# Mutant by Mutant: A Binder for a CBS Domain-Containing Protein

The target is a CBS domain-containing protein from Alphaproteobacteria; the sequence shown may be one domain of it.

Target sequence: MQQRHLREIIAGGKLVSVDGNTTVVEAARVMTQSRIGALVVMHGNNIEGIFSERDVVNRVVARGLDPKSTSVYDVMTTPVITAGPETKAIDALRTMQESGFRHLPVCDDGHPLGVVSLRDFLGAEMAEVQDEISFEHAIEEELW

Starting binder sequence: DTITVELTYPDDDGDPNTFRATAPADLDDPEEVEEALESLLKALRRIIRALGLDDDDDFSFRISFNRGGFVYELRVERRR

Modelled complex:
Amino acid sequence: MQQRHLREIIAGGKLVSVDGNTTVVEAARVMTQSRIGALVVMHGNNIEGIFSERDVVNRVVARGLDPKSTSVYDVMTTPVITAGPETKAIDALRTMQESGFRHLPVCDDGHPLGVVSLRDFLGAEMAEVQDEISFEHAIEEELW
Amino acid sequence: DTITVELTYPDDDGDPNTFRATAPADLDDPEEVEEALESLLKALRRIIRALGLDDDDDFSFRISFNRGGFVYELRVERRR
Repeated sequence: MQQRHLREIIAGGKLVSVDGNTTVVEAARVMTQSRIGALVVMHGNNIEGIFSERDVVNRVVARGLDPKSTSVYDVMTTPVITAGPETKAIDALRTMQESGFRHLPVCDDGHPLGVVSLRDFLGAEMAEVQDEISFEHAIEEELW
Repeated sequence: DTITVELTYPDDDGDPNTFRATAPADLDDPEEVEEALESLLKALRRIIRALGLDDDDDFSFRISFNRGGFVYELRVERRR
């Protein structure tokens, strides 16, 4: 049974952020250069959203927007879901799976400390959450 | 400007766990505030569902309104 907290997962990771006025083309360059799939979007010291490779596909390219003139603020994911560093990894994974997010910023009193990706979870953690989902679906089928 | 809802709950080990949902909104525009609150409530319901929390569980909420870096915090008492 996995009992990690999020602070343990982010200890060796990267935190990369951009201001909301950053253009999509610049944000994509930052993601590529940093080899990360998502950026925390900040206004000053305050998190306002998250911007991912998925957002580039779904909210920029698919919508025919120009990456050179579109700001991240206009196409970022909101509401942004974040978790505290003392939050259990398994609970974060449950939340990410339920809501379909692949990246979760970890913040302490509003200050981003890092970002957890689905890749950062152990196989035992993934298996536990998948077993819970399958059990829930089996119960719903028997009751319907 | 942003609106934040914070969920706090104890885990089996007694450690405080938190999740936050934050949405931008022009706090002087009632329609933007309403839209942000609706999206935050939707996000919050999904978090509660993911965690398996119900009326018997010990969890609490806090709402924060951030106007240009100045934060107003309201503690939300849970209804049964």

Structures and outcomes alike are computed, not measured: a prediction model, not a laboratory test, decides how each mutant fares.

## 1. Mutant N17K, L40A

The starting design is the best design so far. On its strand 2, N17 packs on target T87 and hydrogen-bonds to the backbone of target K88. On helix 1, L40 packs on target P79. The substitutions are N17K and L40A.

Predicted outcome: binder likely much looser than the best design so far, which stays unchanged. K17 now packs on target E86, while A40 scarcely reaches P79. F19 also loses its packing on target D91 and A92. A likely factor is the positive charge placed near K88, though L40A may share the blame.

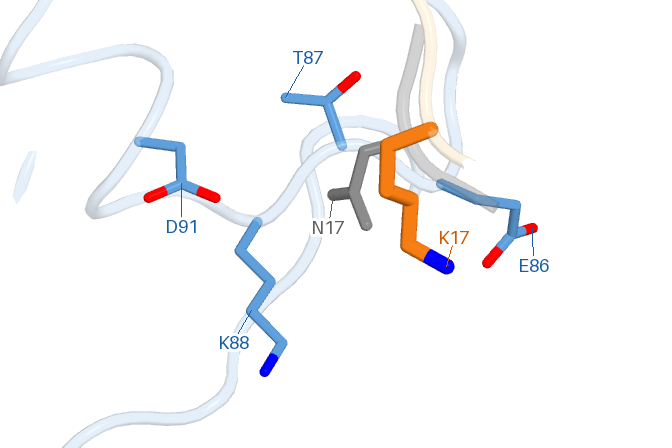
N17K, with the old side chain in gray, the new one in orange and target residues E86, T87, K88 and D91 in blue. Only one of the repeated predictions is pictured each time, with dashes for its possible hydrogen bonds; a bond that most other predictions lack is treated as absent in the text.

## 2. Mutant D11E, D13M

D11, on strand 1, packs on target K88. D13, in the loop that follows, has no steady target contact. The substitutions are D11E and D13M.

Binding to the target is what is examined for this mutant, and the predicted result is a large loss relative to the best design so far, which is kept. Neither new residue holds a steady contact, and the whole binder shifts on the target. Since D11E preserves the negative charge, charge at position 11 cannot be the explanation; the contacts do not show which substitution moves the binder.

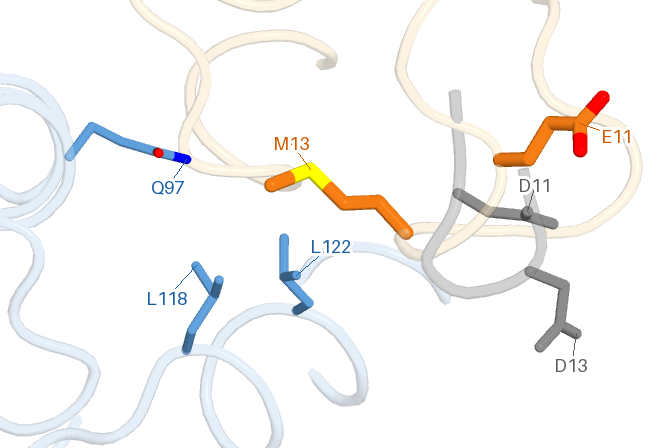
D11E and D13M, with the old binder laid onto the new pose and target residues Q97, L118 and L122.

## 3. Mutant P16S, R20D

Both residues sit on strand 2. P16 only grazes target E86. R20 pairs backbone to backbone with target T82, and its side chain packs on and forms a salt bridge with target D109. The substitutions are P16S and R20D.

It is this mutant whose binding is assessed here, and that binding is predicted to be much weaker than that of the best design so far, which does not change. D20 keeps the strand pairing but loses D109, as expected when an acid replaces a base. N17, T18 and F19 lose contacts too, so the size of the drop cannot be pinned on the salt bridge.

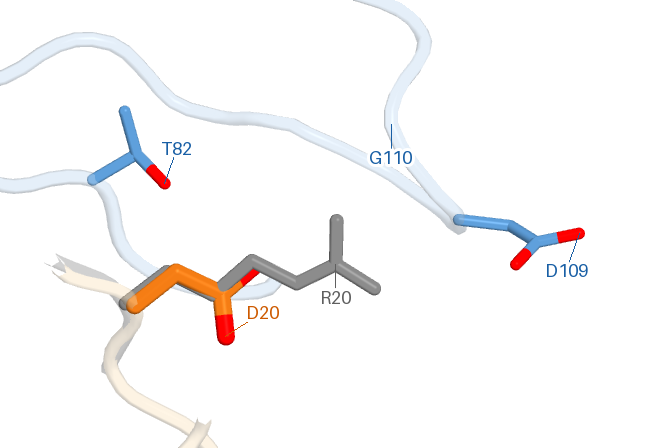
R20D, with target residues T82, D109 and G110.

## 4. Mutant A23T, L44M

A23, on strand 2, packs on target P79. L44, on helix 1, has no steady target contact. The substitutions are A23T and L44M.

Predicted outcome: binder likely tighter than the best design so far. Both substitutions are carried forward. T23 still packs on P79, M44 still touches nothing steadily, and neighboring P24 adds packing on target E48, while A50 loses R94. Threonine's larger side chain may fill the space by P79 better, but the two substitutions are not separated.

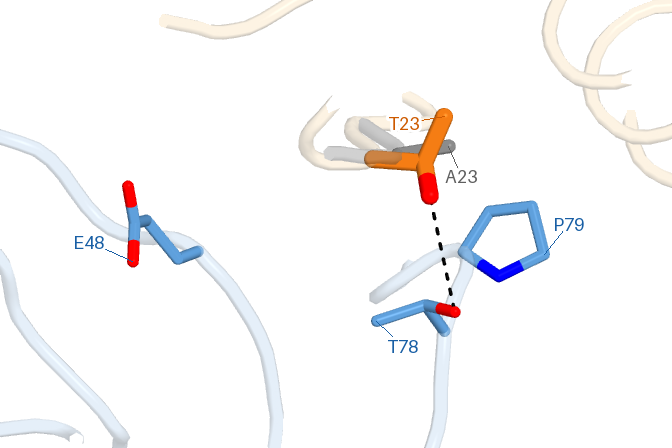
A23T, with target residues E48, T78 and P79.

## 5. Mutant F19V, S39T

F19, on strand 2, packs on target A83, T87, D91, A92 and T95. S39, on helix 1, packs on target P79. The substitutions are F19V and S39T.

Binding to the target is what is examined for this mutant, and the predicted result is a large loss relative to the best design so far, which stands. V19 only grazes I81, T82 and A83, while T39 still packs on P79. N17 loses its contacts with T87 and K88, despite a new salt bridge from D13 to K88. The smaller side chain at position 19 probably leaves part of the target uncovered.

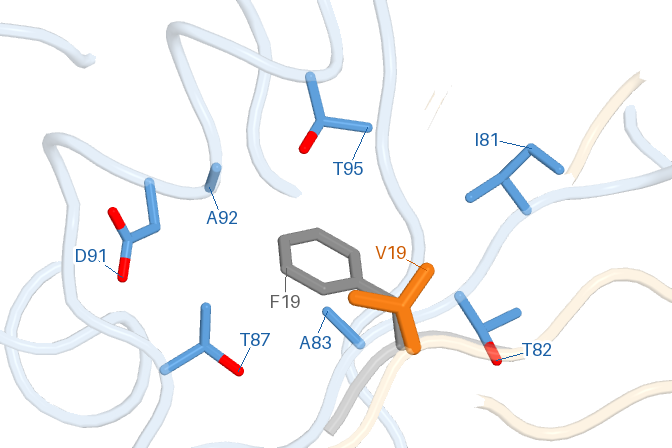
F19V, with target residues I81, T82, A83, T87, D91, A92 and T95.

## 6. Mutant T18S, R20T

T18, on strand 2, pairs backbone to backbone with target G84. Its side chain also hydrogen-bonds to the G84 backbone, and its own backbone bonds to target T87. R20 pairs with T82 and holds D109 by packing and a salt bridge. The substitutions are T18S and R20T.

It is this mutant whose binding is assessed here, and that binding is predicted to be on par with that of the best design so far, which is retained. S18 keeps all three hydrogen bonds, plausibly because serine preserves the hydroxyl group. T20 gives up D109 but keeps its strand pairing and adds a hydrogen bond to T82.

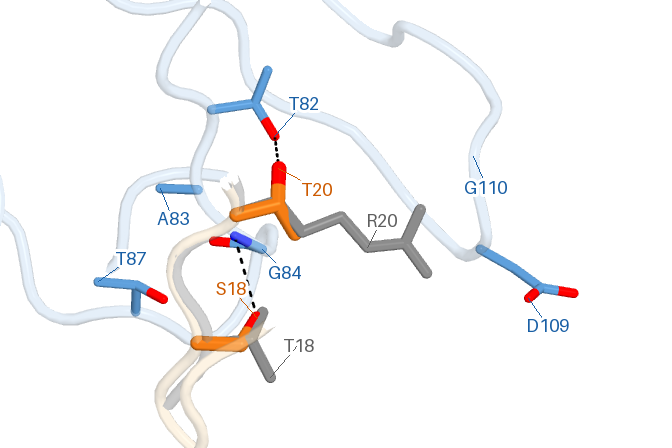
T18S and R20T, with target residues T82, A83, G84, T87, D109 and G110.

## 7. Mutant F19L, A50T

F19 again covers A83, T87, D91, A92 and T95. A50, on helix 1, packs on target E98. The substitutions are F19L and A50T.

Predicted outcome: binder likely much looser than the best design so far, which remains in place. L19 packs only on A83, whereas T50 keeps E98. Y9 loses its hydrogen bond to D91, and N17 loses T87 and K88. Leucine is nonpolar but lacks the broad aromatic ring, which may explain the lost coverage; A50T could also contribute.

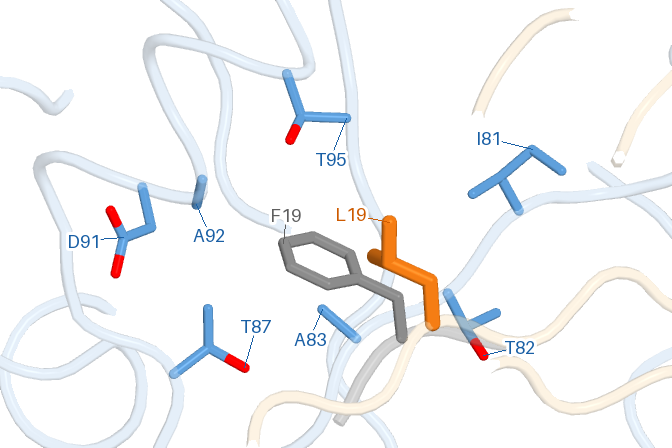
F19L, with target residues I81, T82, A83, T87, D91, A92 and T95.

## 8. Mutant T18V, A43D

T18 makes its three hydrogen bonds to G84 and T87. A43, on helix 1, only brushes target I81. The substitutions are T18V and A43D.

Binding to the target is what is examined for this mutant, and the predicted result is a loss relative to the best design so far, which is not replaced. V18 keeps both backbone-made bonds but not the side-chain bond to G84, since valine has no hydroxyl. D43 packs on I81, and S39 loses P79. The missing hydroxyl is a plausible cause, not an isolated one.

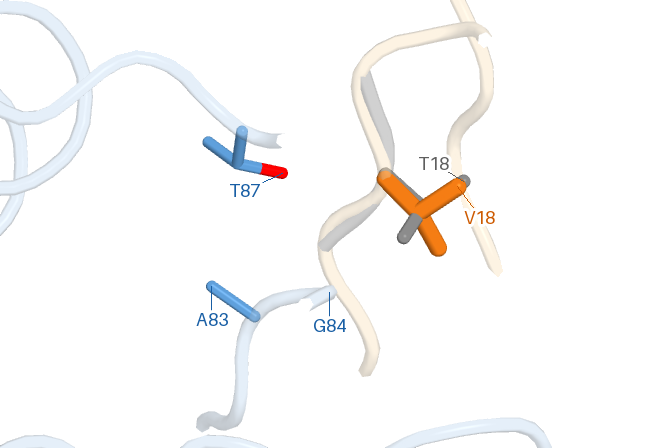
T18V, with target residues A83, G84 and T87.

## 9. Mutant T18I, F19Y, R46Y, R49H

T18 and F19 hold the contacts already described. On helix 1, R46 hydrogen-bonds to the backbone of target E98, and R49 packs on and forms a salt bridge with E98. The substitutions are T18I, F19Y, R46Y and R49H.

It is this mutant whose binding is assessed here, and that binding is predicted to be weaker than that of the best design so far, which carries on unaltered. I18 keeps only its strand pairing with G84. Y19 keeps A83, T87 and T95 but loses D91 and A92. Y46 lightly touches S99, and H49 lightly touches E98. Loss of the hydroxyl at position 18 may matter, but four substitutions are entangled here.

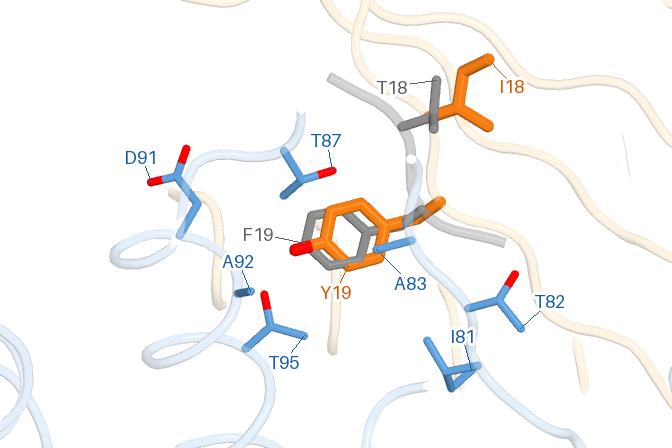
F19Y and T18I, with target residues I81, T82, A83, T87, D91, A92 and T95.

## 10. Mutant D1S, F19I

D1, in the loop at the start of the chain, grazes target E48. F19 has its five packing partners. The substitutions are D1S and F19I.

Predicted outcome: binder likely on par with the best design so far, which is left as it is. S1 touches nothing steadily, and I19 makes only light contact with I81, T82, A83 and T95. N17 loses T87 and K88, and T18 loses its strand pairing with G84. D13 gains a salt bridge with K88, and A50 packs on R94. The contacts do not clearly explain why so much loss costs so little.

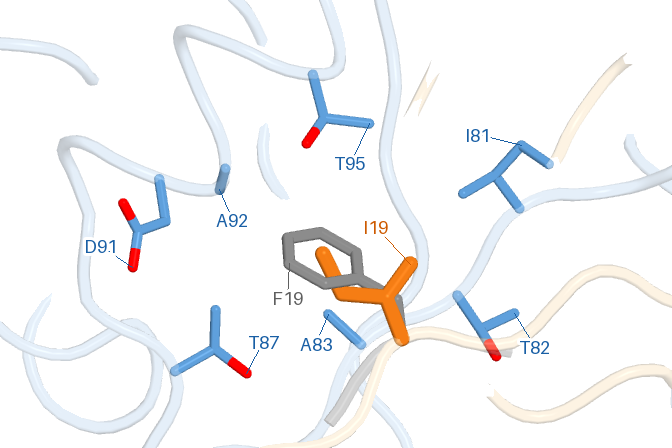
F19I, with target residues I81, T82, A83, T87, D91, A92 and T95.

## 11. Mutant F19E, A21V, P24A, L40K

Three of these residues are on strand 2: F19, with its broad packing; A21, which skims P79, V80 and I81; and P24, which packs on E48, Y73, M76 and T78. L40, on helix 1, packs on P79. The substitutions are F19E, A21V, P24A and L40K.

Binding to the target is what is examined for this mutant, and the predicted result is a large loss relative to the best design so far, which is kept intact. The model cannot place this binder reliably, so no new contacts can be read. A negative charge at position 19, near target D91, is one likely problem among four substitutions.

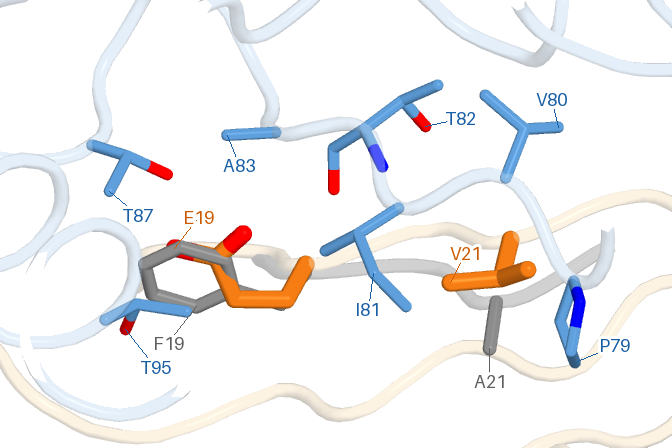
F19E and A21V, with the mutant laid onto the earlier design's pose and target residues P79, V80, I81, T82, A83, T87 and T95.

## 12. Mutant A43L, R62S

A43 brushes target I81 from helix 1. R62, on strand 3, has no steady target contact. The substitutions are A43L and R62S.

It is this mutant whose binding is assessed here, and that binding is predicted to be weaker than that of the best design so far, which holds its place. L43 does pack on P79 and I81, and S62 remains without contact. Elsewhere, T18 loses its side-chain bond to G84, and N17 exchanges its K88 bond for one to the T87 backbone. The larger side chain may disturb its surroundings, but the contacts do not prove it.

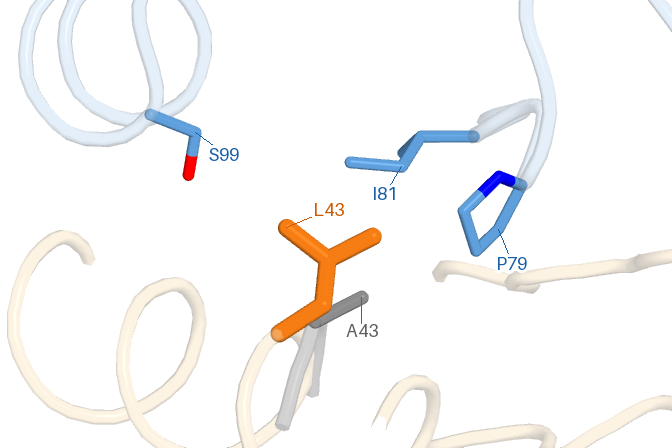
A43L, with target residues P79, I81 and S99.

## 13. Mutant R49H, N66S

R49 packs on and forms a salt bridge with target E98. N66, on strand 3, lightly touches target N46. The substitutions are R49H and N66S.

Predicted outcome: binder likely on par with the best design so far, which is not updated. H49 still packs on E98 and hydrogen-bonds to it, while S66 keeps the light touch on N46. Histidine is also polar, which probably lets it stand in for arginine beside this acid.

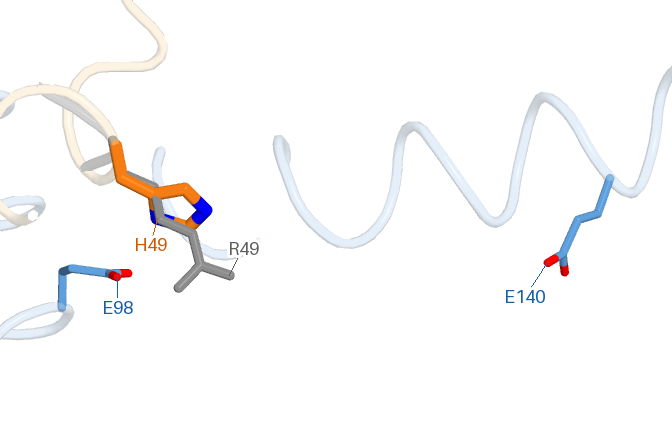
R49H, with target residues E98 and E140.

## 14. Mutant F19T, T22M

F19 has its usual five packing partners. T22, also on strand 2, pairs backbone to backbone with target V80. The substitutions are F19T and T22M.

Binding to the target is what is examined for this mutant, and the predicted result is a large loss relative to the best design so far, which persists. No dependable placement emerges, so the new contacts are unknown. Threonine is smaller and more polar than phenylalanine, a likely handicap at position 19, although T22M is not ruled out.

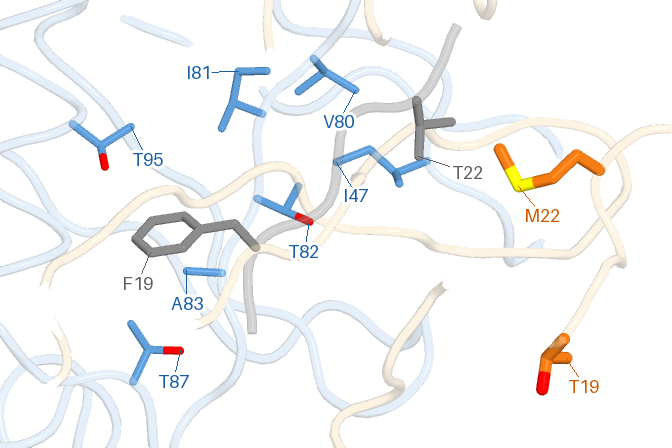
F19T and T22M, with the mutant laid onto the earlier design's pose and target residues I47, V80, I81, T82, A83, T87 and T95.

## 15. Mutant R20E, R46P

R20 pairs with T82 and holds D109 through its side chain. R46 hydrogen-bonds to the backbone of E98. The substitutions are R20E and R46P.

It is this mutant whose binding is assessed here, and that binding is predicted to be on par with that of the best design so far, which is maintained. E20 keeps the strand pairing but loses D109, and P46 only skims E98 and S99. In return, D13 forms a salt bridge with K88, A43 packs on P79 and A50 packs on R94. These gains may offset the losses.

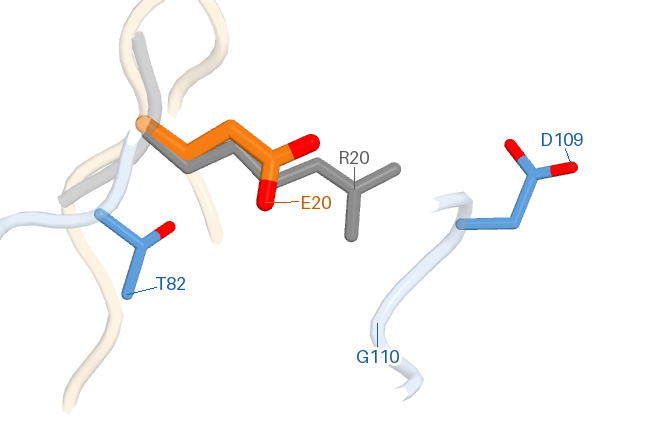
R20E, with target residues T82, D109 and G110.

## 16. Mutant D1P, Y9F, I47L, A50R

D1 grazes E48. Y9, on strand 1, hydrogen-bonds to target D91. On helix 1, I47 packs on I81 and T95, and A50 packs on E98. The substitutions are D1P, Y9F, I47L and A50R.

Predicted outcome: binder likely much looser than the best design so far, which is preserved. P1 and F9 have no steady contact, L47 only skims I81 and T95, and R50 still packs on E98. N17 gains a bond to D91 but loses T87 and K88. Phenylalanine lacks the hydroxyl needed for Y9's bond, a probable contribution that cannot be separated from the rest.

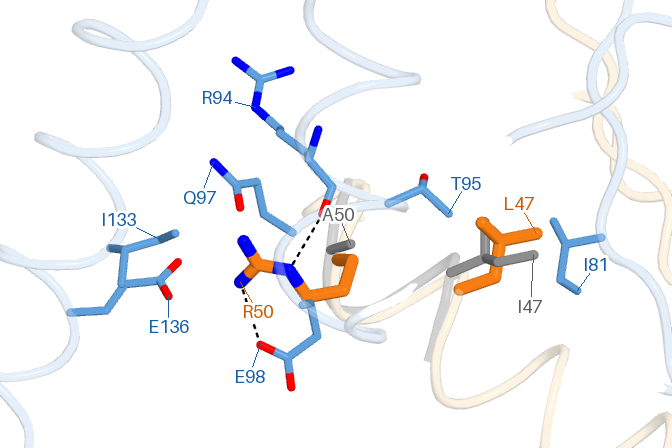
A50R and I47L, with target residues I81, R94, T95, Q97, E98, I133 and E136.

## 17. Mutant L40W, L51S

Both residues are on helix 1. L40 packs on P79, and L51 packs on D91. The substitutions are L40W and L51S.

Binding to the target is what is examined for this mutant, and the predicted result is a large loss relative to the best design so far, which is not displaced. Again the model offers no reliable placement, and thus no new contacts. Tryptophan's bulk may not fit at position 40, but the loss of nonpolar surface at 51 is an equally open explanation.

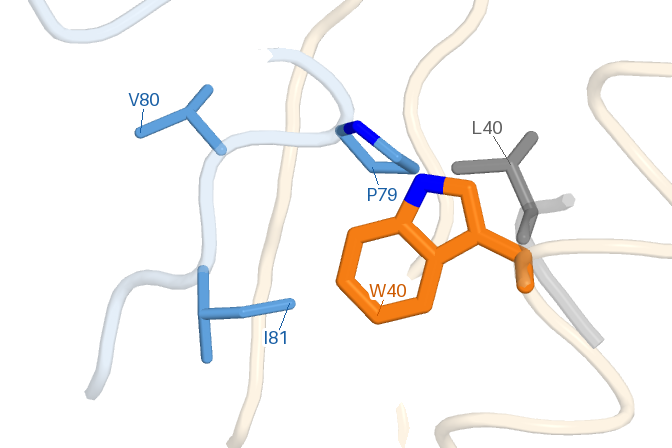
L40W, with the mutant laid onto the earlier design's pose and target residues P79, V80 and I81.

## 18. Mutant N17A, T18S, S39R, R79G

N17 packs on T87 and bonds to the K88 backbone. T18 makes its three hydrogen bonds to G84 and T87. S39 packs on P79, and R79, in the loop at the chain's end, has no steady contact. The substitutions are N17A, T18S, S39R and R79G.

It is this mutant whose binding is assessed here, and that binding is predicted to be stronger than that of the best design so far. All four substitutions are carried forward. A17 keeps T87. S18 retains its backbone-made bonds, while its side chain now bonds to E86. R39 keeps P79 and adds hydrogen bonds to T78 and its backbone. G79 touches nothing steadily. Elsewhere, Y9 packs on D91, D13 forms a salt bridge with K88 and A50 packs on R94. Arginine's longer, polar side chain probably helps reach T78, but the gain belongs to the set.

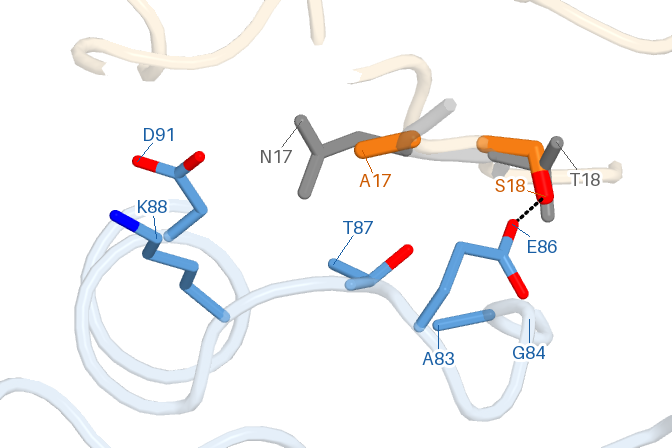
T18S and N17A, with target residues A83, G84, E86, T87, K88 and D91.

## The final design

The overall best is the last mutant, which also carries A23T and L44M and is predicted to bind better than the starting design.

Final binder sequence: DTITVELTYPDDDGDPASFRATTPADLDDPEEVEEALERLLKAMRRIIRALGLDDDDDFSFRISFNRGGFVYELRVERGR

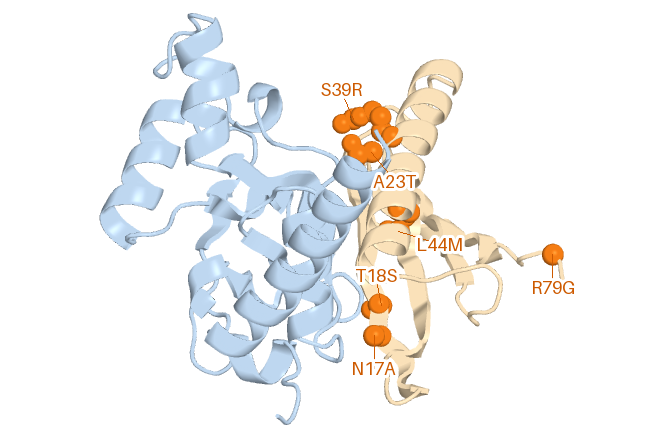
The whole final complex, with the target in pale blue, the binder in pale orange and the side chains that differ from the start as orange spheres.

## What this target wants from a binder

The predictions favor a strand 2 that pairs with target V80, T82 and G84, backed by helix 1. At position 19 they favor a large nonpolar side chain. Phenylalanine covers the most target surface; isoleucine holds parity in its one mutant, while valine, leucine, tyrosine, threonine and glutamate all appear in weaker ones, always with other substitutions.

Position 18 favors a small side chain with a hydroxyl: serine and threonine serve, while valine and isoleucine appear in losses. Position 17 tolerates alanine, but lysine beside K88 looks unwise. Position 20 is more forgiving, since threonine and glutamate reach parity without the D109 salt bridge, although aspartate falls in a much weaker mutant.

On helix 1, leucine at 40 is the safest choice, as alanine, lysine and tryptophan all accompany large losses. Alanine at 43 outlasts both aspartate and leucine. Arginine at 49 suits E98, with histidine a possible substitute, and arginine at 39 and threonine at 23 belong to the improved designs. Acids at 11 and 13 suit K88, and tyrosine at 9 suits D91.

What the predictions advise against is shrinking or charging position 19, removing the hydroxyl at 18, and replacing L40. Most of these lessons come from combined substitutions, so each is best tested alone.